Designing a minibinder against a pyridoxamine 5'-phosphate oxidase domain protein

The target was a pyridoxamine 5'-phosphate oxidase N-terminal domain-containing protein from Actinomycetes.

Target sequence: MTPTTEFLFRPEDATPMSTDEADLMPWPAAAEQFAAAPKYWLATGRADGRPHVMPVLGVWLGATLAISCRPGSVKGRNLLRDGAGGGGHCVVTAATDLGDLVLEGTARHVTGLARQDAVAAAFAATYDWRFALRDGRIFDDSLPGSPEYAFFEITLAKAFGYGPDGLTATRWRF

Starting binder sequence: MTEEEKKFLRNAFVLIDTKFDTEKPIEELPLDDLEIIKKVLKEESKEEADRFIEFLKGIVPDSVIEKIRKY

Computed backbone of the complex, before any changes:
């Protein structure tokens, strides 16, 4: 998927930022840096609107980022609150060599068996974290009590890249 | 990532989800969750346990870390 790539600031608001199109960060380079990040920061909203930010591990399934968490965690409760089949707005960030990257998207609870298999395989490949899948539920049997986990898949709407010198700001719209 | 780095991240994020992203003091956690914390901390060498503590210092308050060391 090739998003629209543009300057974040209007030309009249851009000083001292670059307005040279050659300075825009190409999405393939940003996506590679996102995919290579070992961990991410995930921002979710509480029921009263207060933000919550927590580190997460994440795996890429093509153009989406999937995360795993305990359903009883704050981030898990925030994401599950949207109900069955629903998702919620969230933000994922990572610091990279190309700058600070911000993804805005919508998280959906992964309940389909084939999609759960895909997410679990990606966690095994990326982190050697092996989840047991039983009838639409996800467990880590290597831990006492076989705690249950939930997967969420984040579909991107926009992304932002802020270059390390402070002079380049790119927006991607999907 | 090396296999050792993968294990470190996996175990660190087990701890985050079991304790640090719960808003509960450690004494209020279910017994199975306390056993998870003990397993992760005790299965690692002293070097690995020290790396977990250093990683957590960047994420959680020192007072929480001191309570975990008692388990």
């Amino acid at each position: 998927m090739t998003p629209t790539t543009e300057f974040l600031f209007r030309p009249e608001d851009a000083t001292p930022m670059s307005t040279d199109e050659a300075d825009l960060m190409p999405w393939p380079a940003a996506a590679e840096q996102f995919a290579a990040a070992p961990k991410y920061w995930l921002a979710t909203g509480r029921a009263d609107g207060r933000p919550h930010v927590m580190p997460v591990l994440g795996v890429w399934l093509g153009a989406t980022l999937a995360i795993s968490c305990r359903p009883g965690s704050v981030k898990g409760r925030n994401l599950l609150r949207d109900g069955a089949g629903g998702g919620g707005h969230c933000v994922v960030t990572a610091a990279t060599d190309l700058g600070d990257l911000v993804l805005e998207g919508t998280a959906r609870h992964v309940t389909g068996l084939a999609r759960q298999d895909a997410v679990a395989a990606a966690f095994a490949a990326t982190y050697d974290w092996r989840f047991a899948l039983r009838d639409g539920r996800i467990f880590d049997d290597s831990l006492p009590g076989s705690p249950e986990y939930a997967f969420f898949e984040i579909t991107l709407a926009k992304a932002f890249g802020y270059g390390p010198d402070g002079l380049t700001a790119t927006r991607w719209r999907f | 990532m090396t296999e050792e780095e993968k294990k470190f991240l996996r175990n660190a994020f087990v701890l985050i989800d079991t304790k640090f992203d719960t808003e509960k003091p450690i004494e209020e956690l279910p017994l199975d969750d306390l056993e998870i914390i003990k397993k992760v901390l005790k299965e690692e060498s002293k070097e690995e346990a020290d790396r977990f503590i250093e990683f957590l210092k960047g994420i959680v308050p020192d007072s929480v870390i001191e309570k975990i060391r008692k388990y």

Nothing was measured experimentally; all structures and binding effects were computational predictions.

Trial 1 changed K to E at binder position 67. In terms of predicted binding, this was an improvement over the starting design. Neither side chain, on helix 4, made steady contact with the target, so contacts did not explain the gain. The variant became the parent, the best design so far, on which further mutations were made.

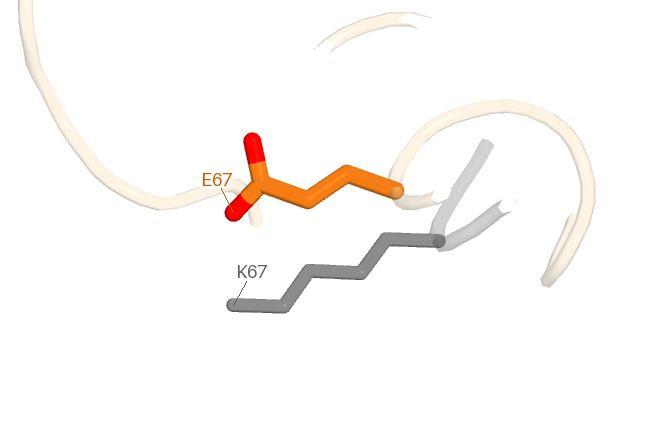
K to E at position 67, with the old side chain gray and the new orange; target residues, otherwise blue, are too distant to appear. Dashes in these pictures mark polar contacts in a single prediction; the description keeps to bonds found in a majority of the models.

Trial 2 changed E to D at position 23, in a loop. The change was predicted to hurt binding and was dropped. E23 had formed a salt bridge with target R46 and rested against V74, whereas D23 paired only with target R77. Aspartate is one carbon shorter, and the new pairing may not have repaid the lost contacts.

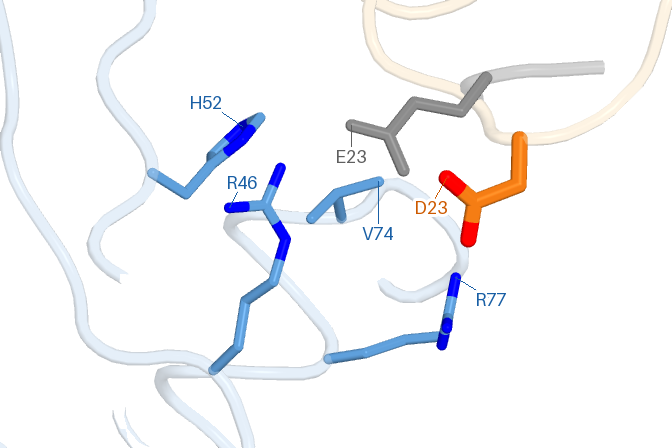
E to D at position 23, with target R46, H52, V74 and R77.

Trial 3 changed D to E at position 17, in helix 1. The model suggested that this did not affect recognition of the target, so D17 stayed. Both acids lay against target C69 and R70, hydrogen-bonded to the R70 backbone and paired with K75. Glutamate also reached target Y149, with no evident benefit.

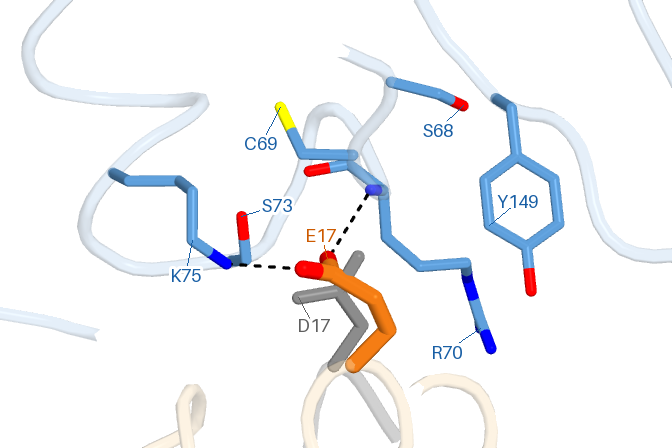
D to E at position 17, with target C69, R70, K75 and Y149.

Trial 4 changed A to S at position 12, in helix 1. For predicted binding, this was neither a gain nor a loss, and the parent stood. Neither residue engaged the target steadily. Elsewhere, binder K6 lost its contact with target T126, apparently at little cost.

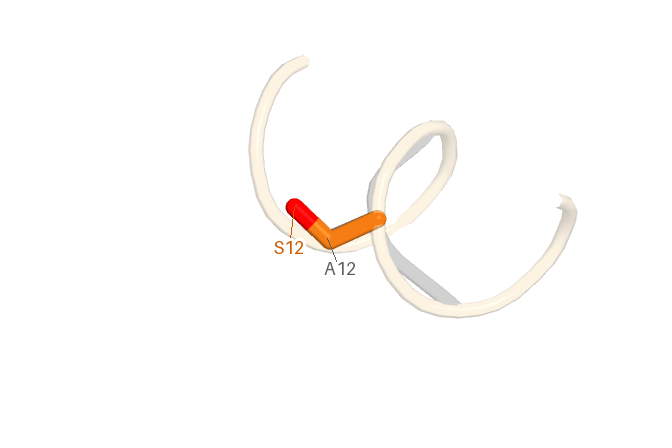
A to S at position 12, with no target residue near enough to draw.

Trial 5 changed S to E at position 63, in helix 4. The mutation was computed to be neutral for binding and was not kept. Like the serine, the added acid had no lasting partner on the target.

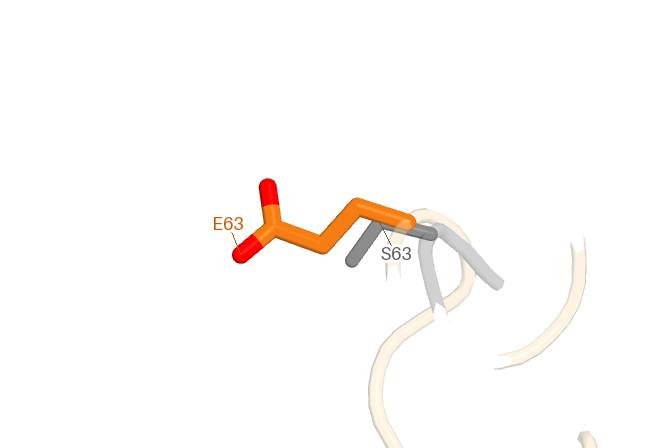
S to E at position 63, with no target residue in range.

Trial 6 changed K to H at position 38, in helix 2. The model suggested enhanced recognition of the target, and H38 joined E67 in the parent. Neither lysine nor histidine held a target contact, but other residues shifted. Binder E23 switched its salt bridge from target R46 to R77, and binder Y71 settled against target P144, while binder I16 and I59 lost contact with target M54 and P55, respectively. The benefit may therefore have been indirect.

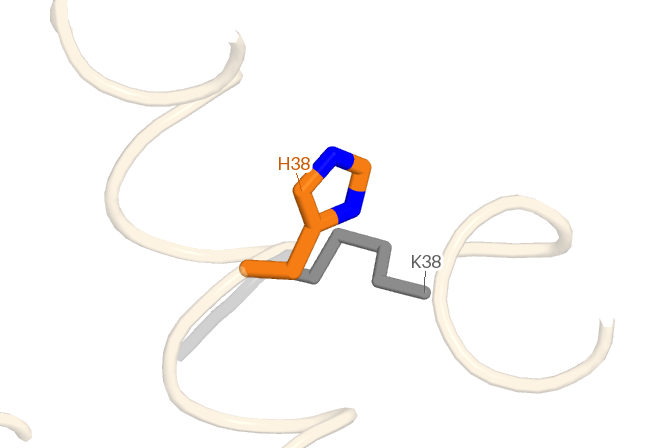
K to H at position 38, with no target residue close enough to show.

Trial 7 changed M to S at position 1, E to Q at position 23 and D to W at position 33. In predicted binding, the set was a large step backward and was discarded. The variant could not be placed reliably on the target. In the parent, M1 touched target Y127, while E23 and D33 paired with target R77 and R70. Removing two acids that faced arginines plausibly mattered, though no mutation was tested alone.

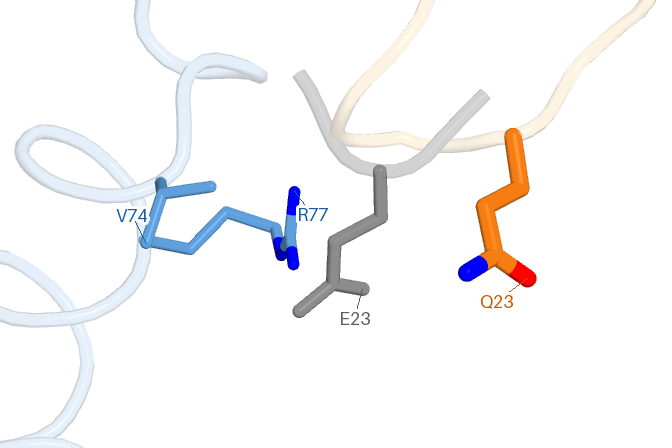
E to Q at position 23, overlaid on the parent's pose, with target V74 and R77.

Trial 8 changed F to L at position 52, in helix 3. The change was predicted to be neutral for binding, and F52 remained. Neither hydrophobic side chain met the target consistently, so the interface seemed not to need the ring.

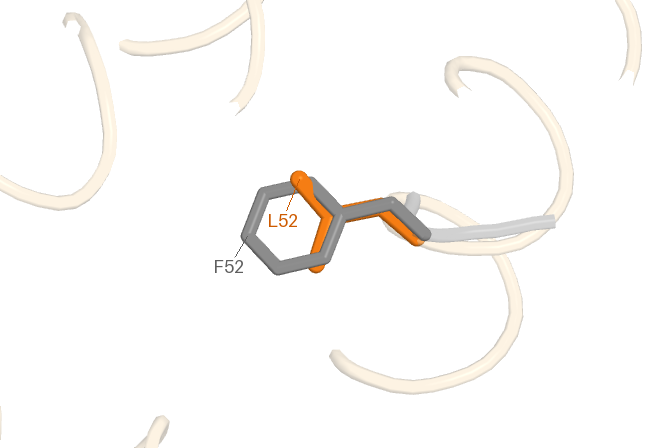
F to L at position 52, with no target residue nearby.

Trial 9 changed S to E at position 63 again, now alongside H38. The model suggested no effect on recognition, and the parent was unchanged. As before, neither residue made a lasting target contact.

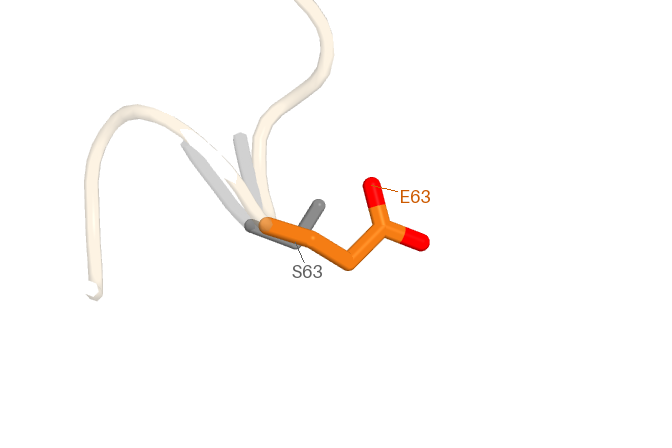
S to E at position 63, with the target too distant to draw.

Trial 10 changed Y to F at position 71, the binder's C-terminus. Predicted binding was level with the parent's, so tyrosine stayed. Both rings rested on target P144, suggesting that the hydroxyl contributed little.

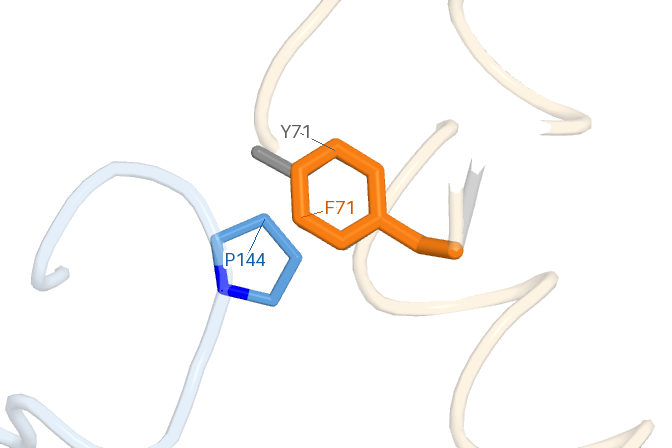
Y to F at position 71, with target P144.

Trial 11 changed M to F at position 1, R to Q at position 10 and D to T at position 21. Together these were predicted to hurt binding severely and were rejected. No dependable bound arrangement emerged. In the parent, M1 touched target Y127, and R10 lay along target Y127 to W129, forming backbone hydrogen bonds and a salt bridge with D128. Binder D21, in a loop, hydrogen-bonded to target H52 and the backbone of V74 and K75, and paired with the K75 charge. Neutralizing two such well-connected residues was a likely cause, but the three mutations could not be separated.

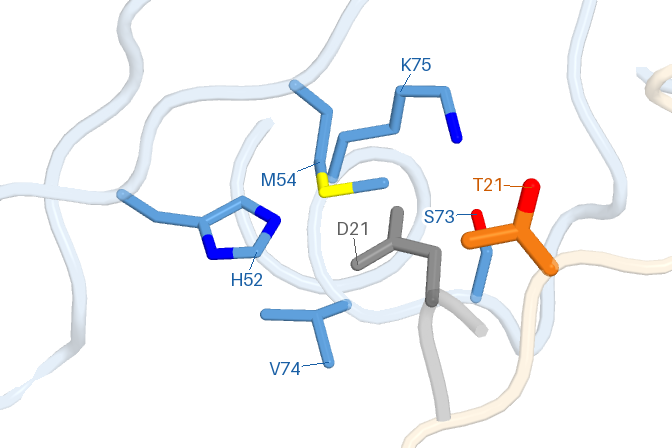
D to T at position 21, overlaid on the parent's pose, with target H52, M54, S73, V74 and K75.

Trial 12 changed Y to W at position 71. The model suggested that recognition was unaffected, and the mutation was not adopted. Tryptophan lay against target P144 as tyrosine and phenylalanine had, so any of these rings seemed to serve.

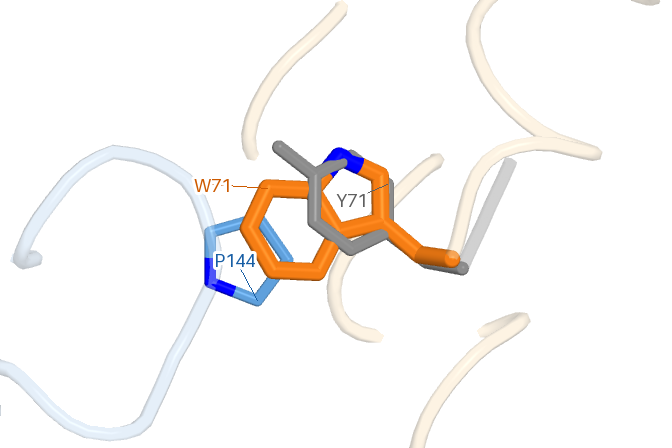
Y to W at position 71, with target P144.

Trial 13 changed I to Y at position 36, in helix 2. In terms of predicted binding, this fell far behind the parent and was dropped. Both residues contacted target L143, P144 and P147, and binder L9 even gained a contact with target P38, so lost partners did not explain it. Perhaps this nonpolar loop suited compact isoleucine better than a bulky ring with a polar tip.

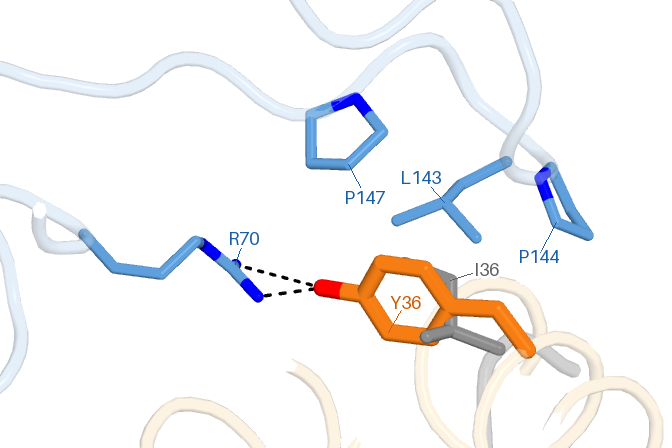
I to Y at position 36, with target R70, L143, P144 and P147.

Trial 14 changed E to K at position 3, K to L at position 19 and E to D at position 23. The combination was predicted to help binding, and all three entered the parent. Positions 3 and 19, in helix 1, had no steady target contacts before or after. D23 kept the salt bridge to target R77 but lost contact with V74. Binder K6 gained a hydrogen bond to the target A125 backbone and a contact with D128, while binder R10 traded hydrogen bonds to the target Y127 and D128 backbone for a salt bridge with D140.

D23 alone had been unfavorable in trial 2. Its companions may have compensated, or it may have cost less in a parent that had already lost the bridge to target R46.

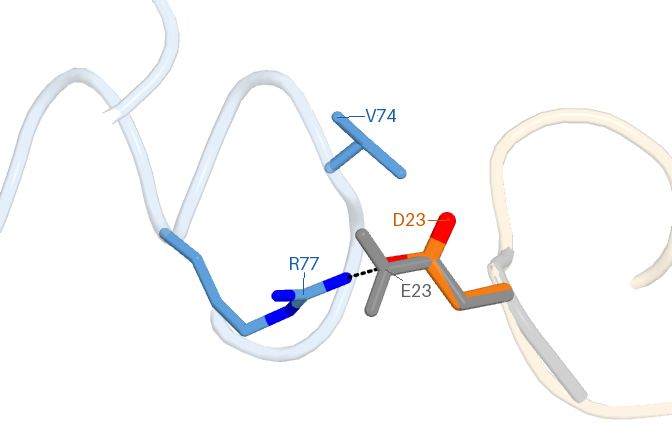
E to D at position 23, with target V74 and R77.

Trial 15 changed F to W at position 13, V to S at position 14 and D to T at position 32. The model suggested that these hindered recognition, and the parent was retained. In helix 1, W13 kept target V56 and L57 and gained W129, but lost K39 and P55. S14 only grazed target W129 and L143, where valine had packed, while T32 made firmer contact with target G145. Binder R10 also exchanged its contacts with target D140, S142 and L143 for its earlier backbone hydrogen bonds. Poorer hydrophobic packing may have contributed, though no single mutation could be blamed.

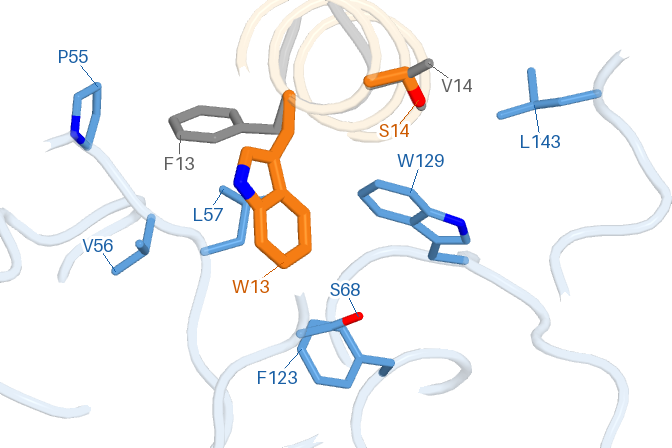
F to W at position 13 and V to S at position 14, with target P55, V56, L57, W129 and L143.

Trial 16 changed L to S at position 31, I to E at position 36 and Y to R at position 71. For predicted binding, this was a major setback, and none was kept. The model found no trustworthy placement. In the parent, I36 and Y71 both leaned on the target loop around P144, where charges would probably fit poorly. L31 had no regular target partner, but might have supported the binder's fold.

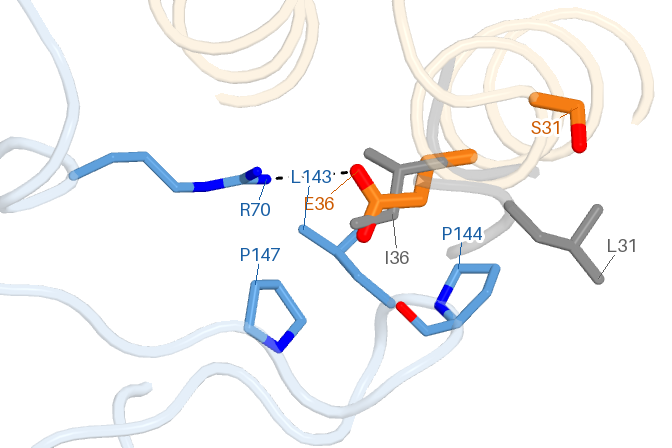
I to E at position 36 and L to S at position 31, with target R70, L143, P144 and P147.

Trial 17 changed K to S at position 6, D to M at position 17 and D to Y at position 33. These changes were computed to hurt binding greatly and were discarded. How the variant would sit was uncertain. In the parent, K6 ran along target A125 to D128, and D17 and D33 paired with target K75 and R70. As in trial 7, two salt-bridging acids were removed, a plausible cause alongside the shortening of residue 6.

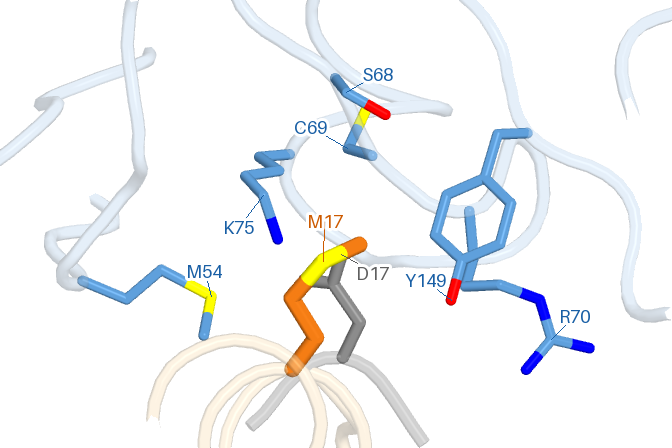
D to M at position 17, with target C69, R70 and K75.

Trial 18 changed D to W at position 23. The model suggested that this strongly hindered recognition, so D23 stayed. Tryptophan lost the salt bridge to target R77 and found no steady replacement. Binder R10 also shifted from target D140, S142 and L143 toward D128. Position 23 appeared to need negative charge rather than bulk.

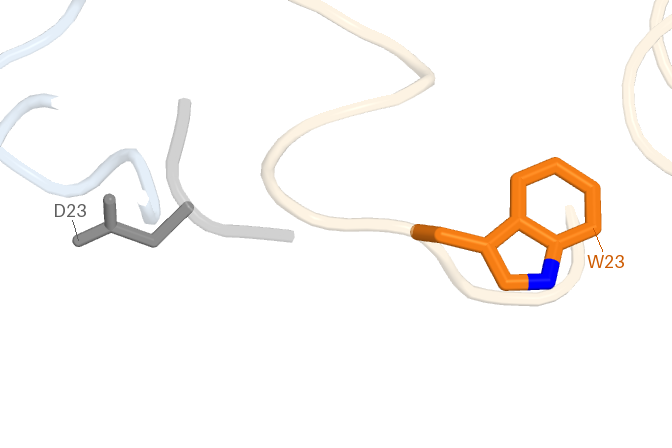
D to W at position 23, with the parent overlaid on the new pose and no target residue close enough to draw.

The best design overall came from trial 14. It carried K3, L19, D23, H38 and E67, had a confidently modelled interface, and was predicted to bind far better than the start.

Final binder sequence: MTKEEKKFLRNAFVLIDTLFDTDKPIEELPLDDLEIIHKVLKEESKEEADRFIEFLKGIVPDSVIEEIRKY

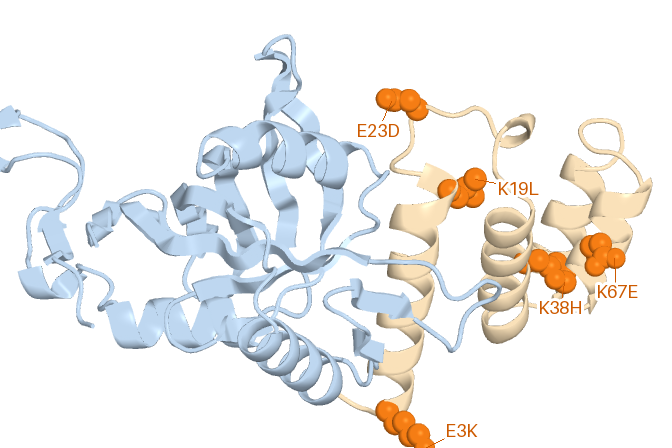
The final complex, with the target pale blue, the binder pale orange and side chains that differ from the start as orange spheres.

Overall, the predictions favored binder acids facing the target's basic residues: positions 17 and 21 at K75, 23 at R77, and 33 at R70. Either acid served at 17, whereas the choice at 23 may have depended on context. They also favored hydrophobic side chains of suitable size, with F13 on target P55 to L57, V14 on target W129 and L143, and I36 on target L143, P144 and P147. The long, basic K6 and R10 supplied further packing and polar contacts, and position 71 accepted each aromatic residue tried.

The changes to avoid, by these predictions, were tryptophan at 23, tyrosine at 36, and combinations that removed interface charges or made hydrophobic contacts polar. Every predicted gain preserved the chemistry of the interface and included a mutation at a position without steady target contact, so such positions also merited exploration.